An arginine lying beside a row of hydrophobic side chains marked the binding site on coenzyme PQQ synthesis protein D (PqqD) from Bacillota, the target of a 64-residue minibinder. All structures and binding outcomes described here were computed, and none was measured in an experiment.

Target sequence: MKIKEGYLVREIADCYIVVPVGERVIEFKGIMTLNDTGNFIWRCLTEDISYNQLLTSILDEYEIDEVTAKADLDDFIQSARESGVLEE

Starting binder: SNFFPMEVYPDNPEEPTPAQRLIAVILSLLASGEIDDEELDRLLIAFLEALKREEAEAAKKKKQ

Predicted structure:
């Protein structure tokens, strides 16, 4: 799975804002915000990665338990899927 | 579970808040390609400021 091309991430203060660019604006009519964990997940998804590889990367980067990491990842994937930004 | 990693703010036309009106402006400029990084960042700052103000106002109403 990976994020579709045509999105730009801007860091504004301590927040990450994702905007569509070019023709992607027609398909995605909105803006997304990411926290630090969301930005990390987004960057991992710039290339094709499996769920288990991504979960492992989160556990390696953060001092959180597997149950919490899985819940956060599942929430991210659900939002990305519903927004149409995820290529699977 | 303790963090919500992604929040989506649609370009919702029904009763747009000030923050939602800024989304429409930002998307229009991105679609035309007539915006540079500094202009985009200024609009994104304005969007975040409007959003924080609206959230603070909503929180005050809940205390009543």
């Amino acid at each position: 799975m990976k994020i579709k091309e045509g999105y730009l991430v801007r860091e504004i203060a301590d927040c990450y804002i994702v905007v569509p660019v070019g023709e992607r604006v027609i398909e995605f009519k909105g803006i997304m915000t990411l926290n630090d964990t969301g930005n990390f997940i987004w960057r991992c998804l710039t290339e094709d990665i499996s769920y288990n590889q991504l979960l492992t990367s989160i556990l390696d980067e953060y001092e959180i338990d597997e149950v919490t990491a899985k819940a956060d990842l599942d929430d991210f994937i659900q939002s990305a899927r519903e927004s149409g930004v995820l290529e699977e | 579970s303790n963090f919500f990693p992604m929040e989506v703010y649609p370009d919702n036309p029904e009763e747009p808040t000030p923050a939602q009106r800024l989304i429409a402006v930002i998307l229009s400029l991105l679609a035309s390609g007539e915006i540079d990084d500094e202009e985009l960042d200024r609009l994104l700052i304005a969007f975040l400021e409007a959003l924080k103000r609206e959230e603070a106002e909503a929180a005050k109403k809940k205390k009543q």

The arginine, the target's Arg10, formed a salt bridge with Asp41 in the binder's second helix. The binder's first helix lay across the target's Val19, Pro20, Val25 and Ile31. Its single strand paired with the target's backbone at Ile31 and Thr33, setting binder Met6 among the target's Met32, Leu34, Trp42 and Phe76. Each variant was made from the best design up to that point, called the parent sequence.

The first variant combined Pro5→Gly and Tyr9→His. Pro5, in the loop before the binder's strand, only grazed the target around Asn35, while Tyr9 paired with the backbone of target Ile31 and leaned on Thr33. Predicted affinity rose, and both edits were kept. Gly5 hydrogen-bonded through its backbone to target Asn35, and His9 added a hydrogen bond to target Thr33. Glycine offers flexibility and an amide hydrogen that proline lacks, which may have helped, but either edit could have been responsible.

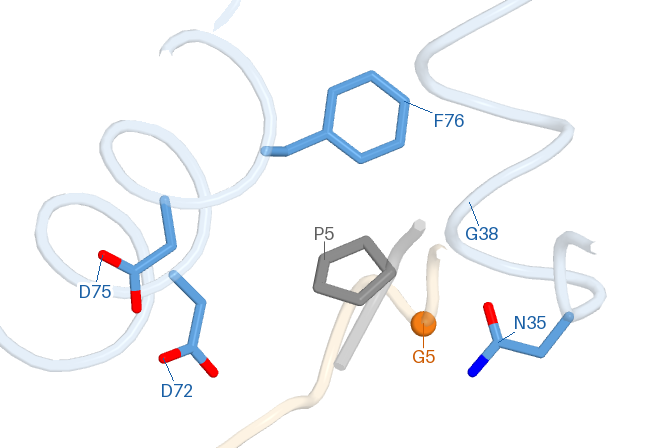
Pro5→Gly, with the old residue in gray, the new in orange, and target residues including Asn35 and Gly38 in blue. Only one of the repeated predictions is pictured each time, with dashes for its possible hydrogen bonds; only those that persist from model to model count as bonds in the text.

Leu27→Val and Leu40→Phe altered both helices. In the first, Leu27 had rested on the target's Pro20, Lys29 and Gly30; in the second, Leu40 had touched target Arg10. This variant came out behind in the prediction. Val27 met the target's Pro20, Val25 and Phe28, and Phe40 reached target Leu8, but the binder's Ile26 and Leu30 lost hydrophobic contacts. The shorter, branched valine may have shifted the first helix.

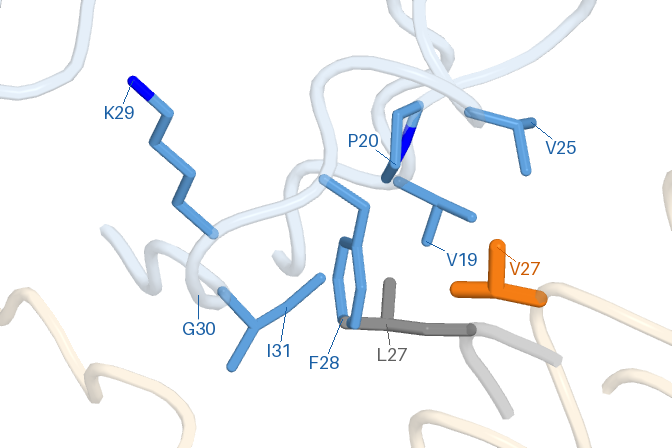
Leu27→Val among the target's Pro20, Val25, Phe28, Lys29 and Gly30.

Pro10→Met replaced a strand residue that scarcely met the target's Lys29 and Gly30, and Lys52→Arg a second-helix residue with no lasting contact. The pair was computed to be favorable and entered the parent sequence. Met10 lay against the target's Phe28, Lys29 and Gly30, while Arg52 formed a salt bridge with target Asp14. A flexible nonpolar chain plausibly covered this loop better than a proline ring, although its effect was not separated from that of the new charge pair.

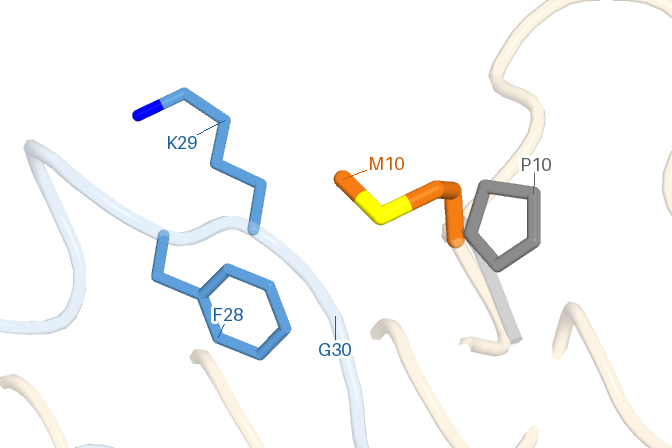
Pro10→Met beside the target's Phe28, Lys29 and Gly30.

The next variant carried Ser32→Lys, at a first-helix position without steady contact, and Ile45→Met, where the second helix touched target Ile12. Predicted affinity hardly moved, and neither edit was kept. Lys32 found no partner and Met45 met the same isoleucine, suggesting that either hydrophobic side chain could serve there.

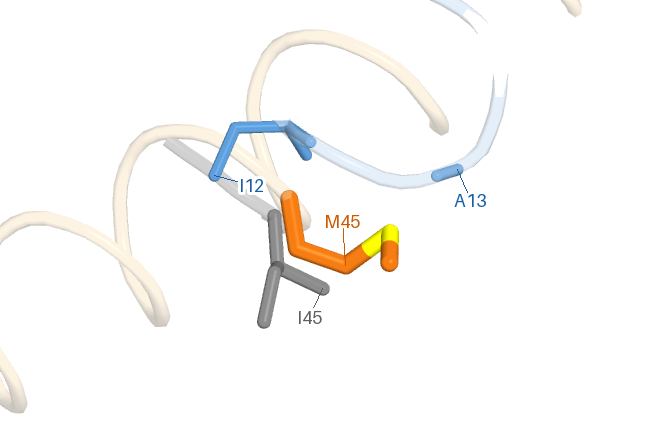
Ile45→Met next to the target's Ile12 and Ala13.

Asn12→Asp changed a binder loop residue that did not engage the target, and Phe47→Trp enlarged a second-helix ring resting on target Ile31. The prediction was about level, so the parent sequence stood. Trp47 additionally reached the target's Ile17 and Thr33, but binder His9 lost its hydrogen bond to that threonine. The gain and the loss may have cancelled.

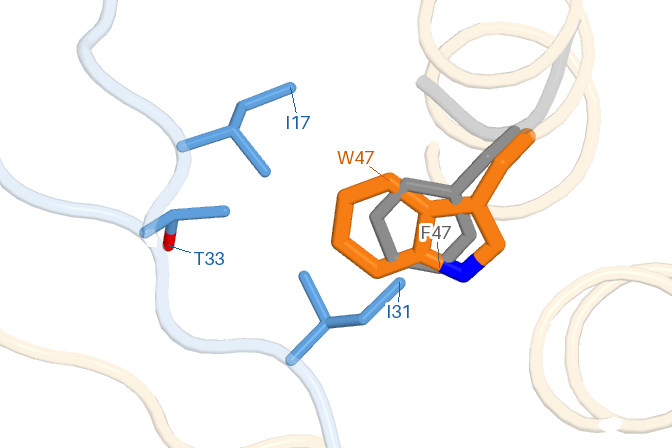
Phe47→Trp with the target's Ile17, Ile31 and Thr33.

Leu27→Lys and Leu44→Asn made two leucines polar. Leu27 had adjoined the target's Pro20, Lys29 and Gly30, and Leu44, in the second helix, had spanned the target's Arg10, Ile12 and Ile17. Predicted affinity fell. Lys27 hydrogen-bonded to the target's backbone at Val25 and Phe28, but binder Met10 lost its hold on Phe28, and Asn44 no longer reached target Arg10. The new bonds probably did not repay the loss of nonpolar contact and the cost of stripping water from polar groups.

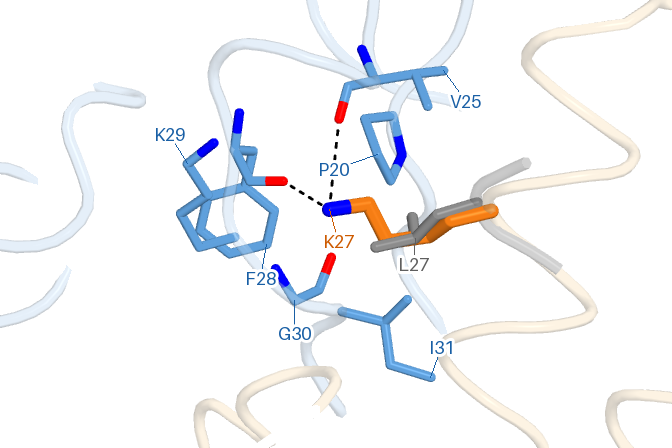
Leu27→Lys near the target's Pro20, Val25, Phe28 and Gly30.

Pro18→Glu and Ala24→Gly both lay in the first helix, where neither original residue consistently touched the target. The edits were computed to be roughly neutral and were not carried forward. The replacements made no steady contact either, which probably explained the indifference.

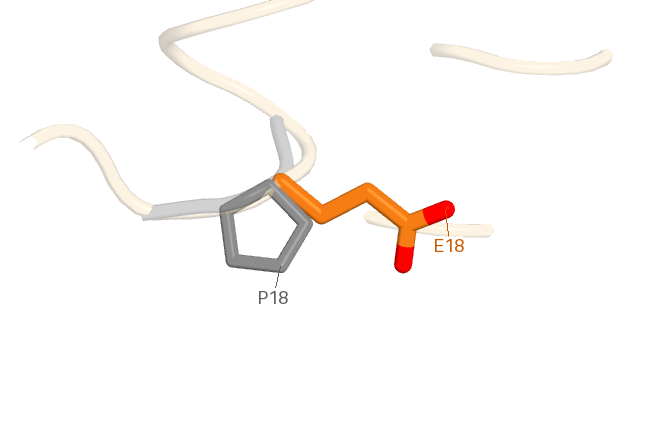
Pro18→Glu in the binder, with no target residue near enough to be drawn.

His9→Ser and Arg52→Asp replaced the histidine bonded to target Thr33 and the arginine paired with target Asp14. The variant fell behind the parent sequence in the prediction. Ser9 preserved the backbone pairing with target Ile31 but lost Thr33, Asp52 had no partner, and the binder's Leu44 and Leu48 each gave up some contact. Serine was probably too short, and an aspartate near Asp14 may have been repelled.

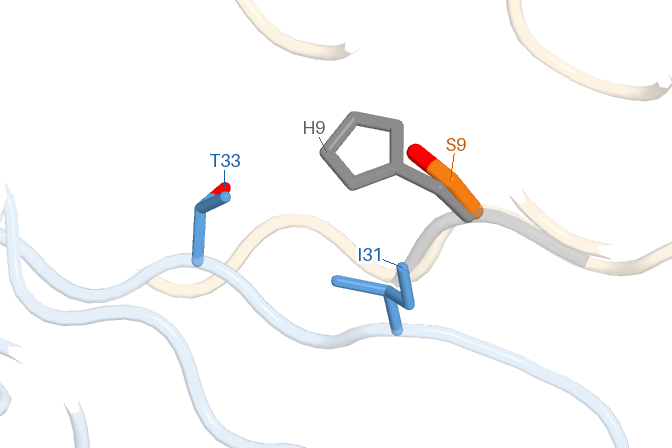
His9→Ser opposite the target's Ile31 and Thr33.

Leu27→Asn was then paired with Arg52→Ser, exchanging the leucine on the target's Pro20, Lys29 and Gly30 and the arginine on its Asp14. Predicted affinity stayed about the same, and the parent sequence was retained. Asn27 touched the target's Val25 and Lys29 and hydrogen-bonded to the backbone of its Gly30, while the salt bridge disappeared. Neither the leucine nor that bridge appeared indispensable, though a gain at one position could have hidden a loss at the other.

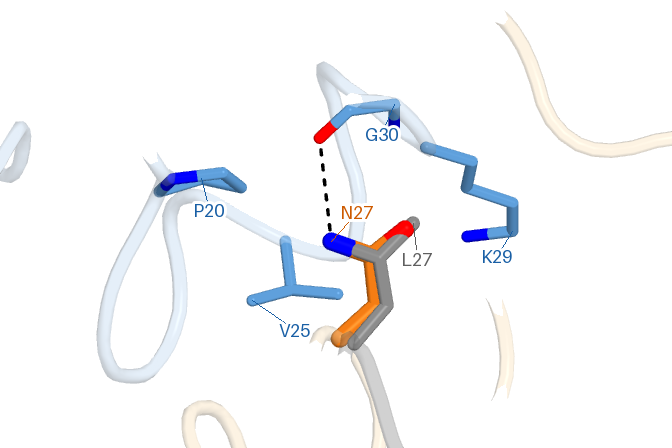
Leu27→Asn with the target's Pro20, Val25, Lys29 and Gly30.

Another variant joined Phe4→Tyr to Leu30→Phe. Phe4, in the binder's opening loop, sat in a pocket lined by the target's Thr37, Ile41, Ile58, Asp72, Leu73 and Phe76. Leu30, in the first helix, touched target Val19 and shared a backbone hydrogen bond with target Gly22. The combination was computed to be unfavorable. Tyr4 stayed in the pocket and gained hydrogen bonds, including one to the backbone of target Ala69, but its neighbors Phe3 and Gly5 lost backbone bonds. Phe30 reached the target's Leu8 and Val21 and lost Gly22. The extra bulk at either site may have displaced the backbone.

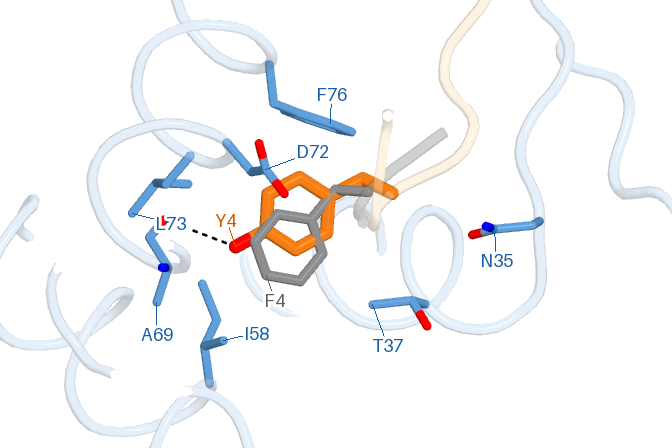
Phe4→Tyr amid the target's Thr37, Ile58, Ala69, Leu73 and Phe76.

Leu30→Met and Leu40→Ala changed the leucine at the target's Val19 and Gly22 and the one against its Arg10. Predicted affinity fell sharply. Met30 kept the valine contact without the backbone bond to Gly22, and Ala40 made no steady contact. The stem of an arginine offers a nonpolar surface, and alanine was presumably too small to cover it, although the blame could not be divided between the edits.

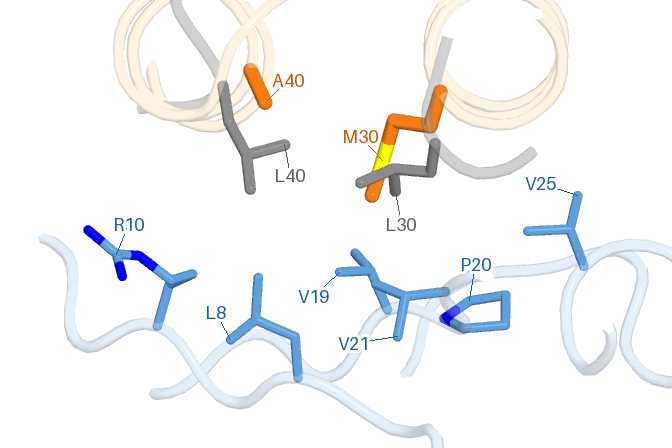
Leu30→Met and Leu40→Ala with the target's Leu8, Arg10, Val19 and Val21.

Leu30→Tyr came with Arg52→Asn, at the positions that had engaged the target's Val19 and Gly22 and its Asp14, respectively. This variant came out far behind in the prediction. Tyr30 lay against the target's Leu8 and Val21 in place of the leucine's partners, and Asn52 made no lasting contact. Since the salt bridge had been lost earlier without evident net cost, the poor fit of tyrosine was the likelier cause.

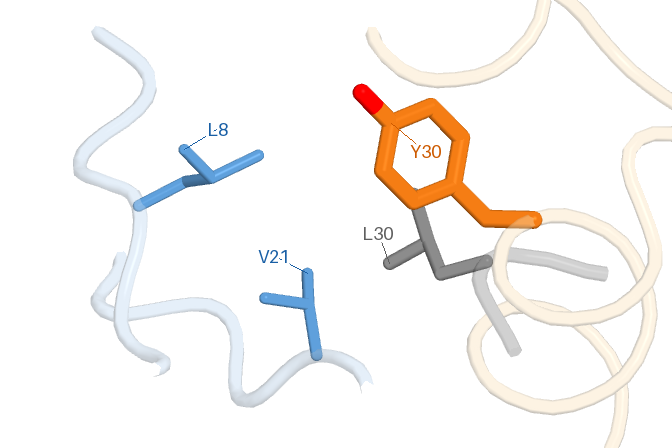
Leu30→Tyr near the target's Leu8 and Val21, with the old binder laid onto the new pose.

Leu40→Val and Leu48→Ser shortened two second-helix side chains, the former against target Arg10 and the latter against the target's Ile12 and Cys15. Together they lowered predicted affinity. Val40 fell out of contact, Ser48 only brushed the target, and binder Asp41 lost its contact with target Ile12. This face of the helix seemed to need longer nonpolar side chains to reach the target's strands.

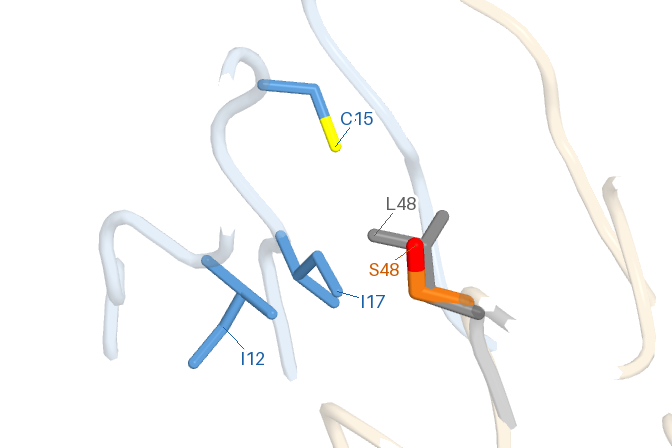
Leu48→Ser beside the target's Ile12, Cys15 and Ile17.

His9→Glu and Ile23→Lys placed charges around target Ile31. His9 had paired with its backbone and bonded to target Thr33, while Ile23 had leaned on it from the first helix. The result was computed to be strongly unfavorable. Both new residues still met Ile31, but Glu9 did not engage Thr33, and binder Met10 slipped from the target's Lys29 and Gly30. Partly burying charges beside a hydrophobic residue probably added to those losses.

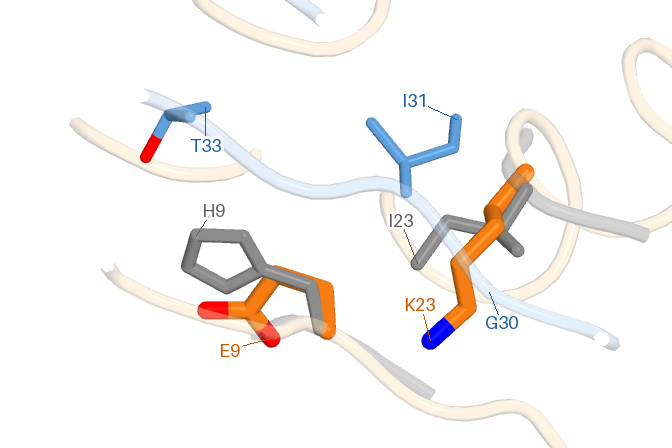
His9→Glu and Ile23→Lys around the target's Gly30, Ile31 and Thr33.

Leu27→Gln and Asp41→Trp replaced the leucine on the target's Pro20, Lys29 and Gly30 and the aspartate that paired with its Arg10 and touched its Ile12. In the prediction, the parent sequence remained ahead. Gln27 bonded to the backbone of target Lys29, while binder Asp11 lost its own backbone bond to that residue. Trp41 rested on Arg10 without offering a countercharge. The missing salt bridge was a plausible cause, as was competition for the loop's backbone.

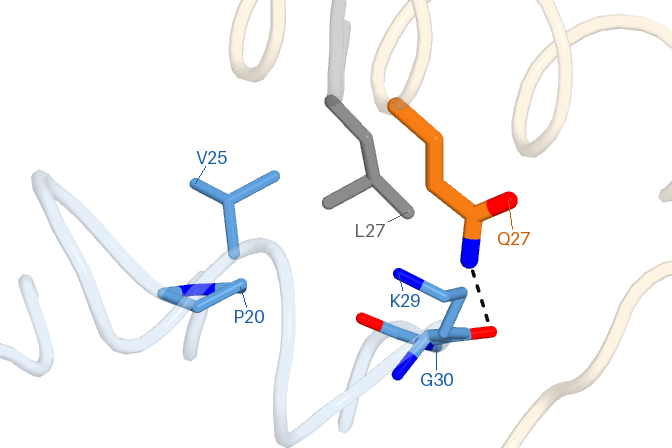
Leu27→Gln beside the target's Pro20, Val25, Lys29 and Gly30.

Asp11→Glu lengthened the loop residue whose backbone bonded to target Lys29, and Leu40→Phe enlarged the side chain on target Arg10. Predicted affinity was essentially unchanged, and neither edit was adopted. Glu11 kept the bond and lay closer along Lys29, while Phe40 touched the target's Leu8 and Val19 as well as Arg10. Phenylalanine thus seemed tolerated, pointing to Val27 as the likelier problem in the earlier variant containing Phe40.

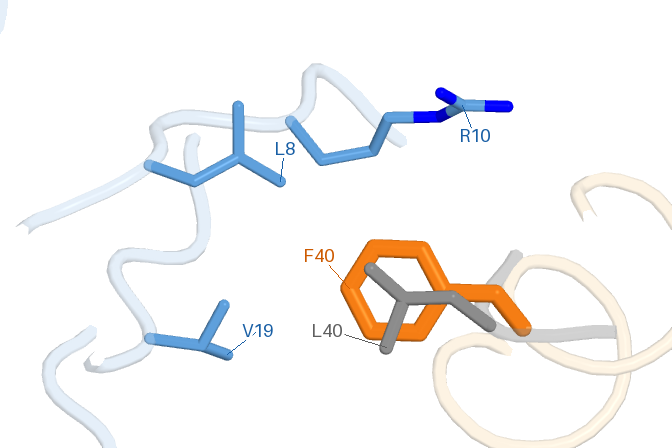
Leu40→Phe with the target's Leu8, Arg10 and Val19.

The best design overall carried Pro5→Gly, Tyr9→His, Pro10→Met and Lys52→Arg. It came out far ahead of the starting binder in the prediction, and its interface was modelled with confidence.

Final binder: SNFFGMEVHMDNPEEPTPAQRLIAVILSLLASGEIDDEELDRLLIAFLEALRREEAEAAKKKKQ

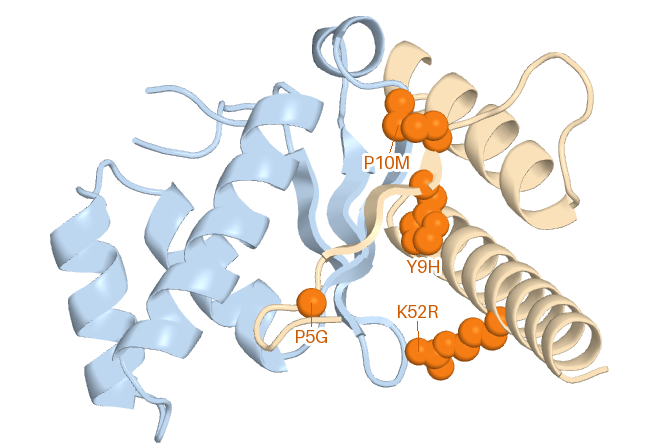
The final complex, with the target in pale blue, the binder in pale orange, and side chains that differ from the start as orange spheres.

The predictions favored a binder whose strand and flanking loops followed the target's backbone from Lys29 to Asn35, with binder Phe4 and Met6 in hydrophobic pockets, although Met6 was never varied. Both improvements included edits in this segment, which ended with glycine at binder position 5, a histidine bonding to target Thr33 at 9, and methionine against target Phe28 at 10. On the binder's helices, the predictions favored leucine at 30, sizeable nonpolar side chains at 40, 44 and 48, and an aspartate at 41 facing target Arg10. Arginine at binder position 52 complemented target Asp14, but serine there was tolerated alongside asparagine at 27.

Because edits came in pairs, the preference at any single position remained an inference. The changes to avoid, by these predictions, were charges beside target Ile31, shorter replacements for the second helix's contacting leucines, and methionine or aromatic rings at binder position 30. Added contacts were no assurance of higher predicted affinity, particularly when existing backbone hydrogen bonds were lost in exchange.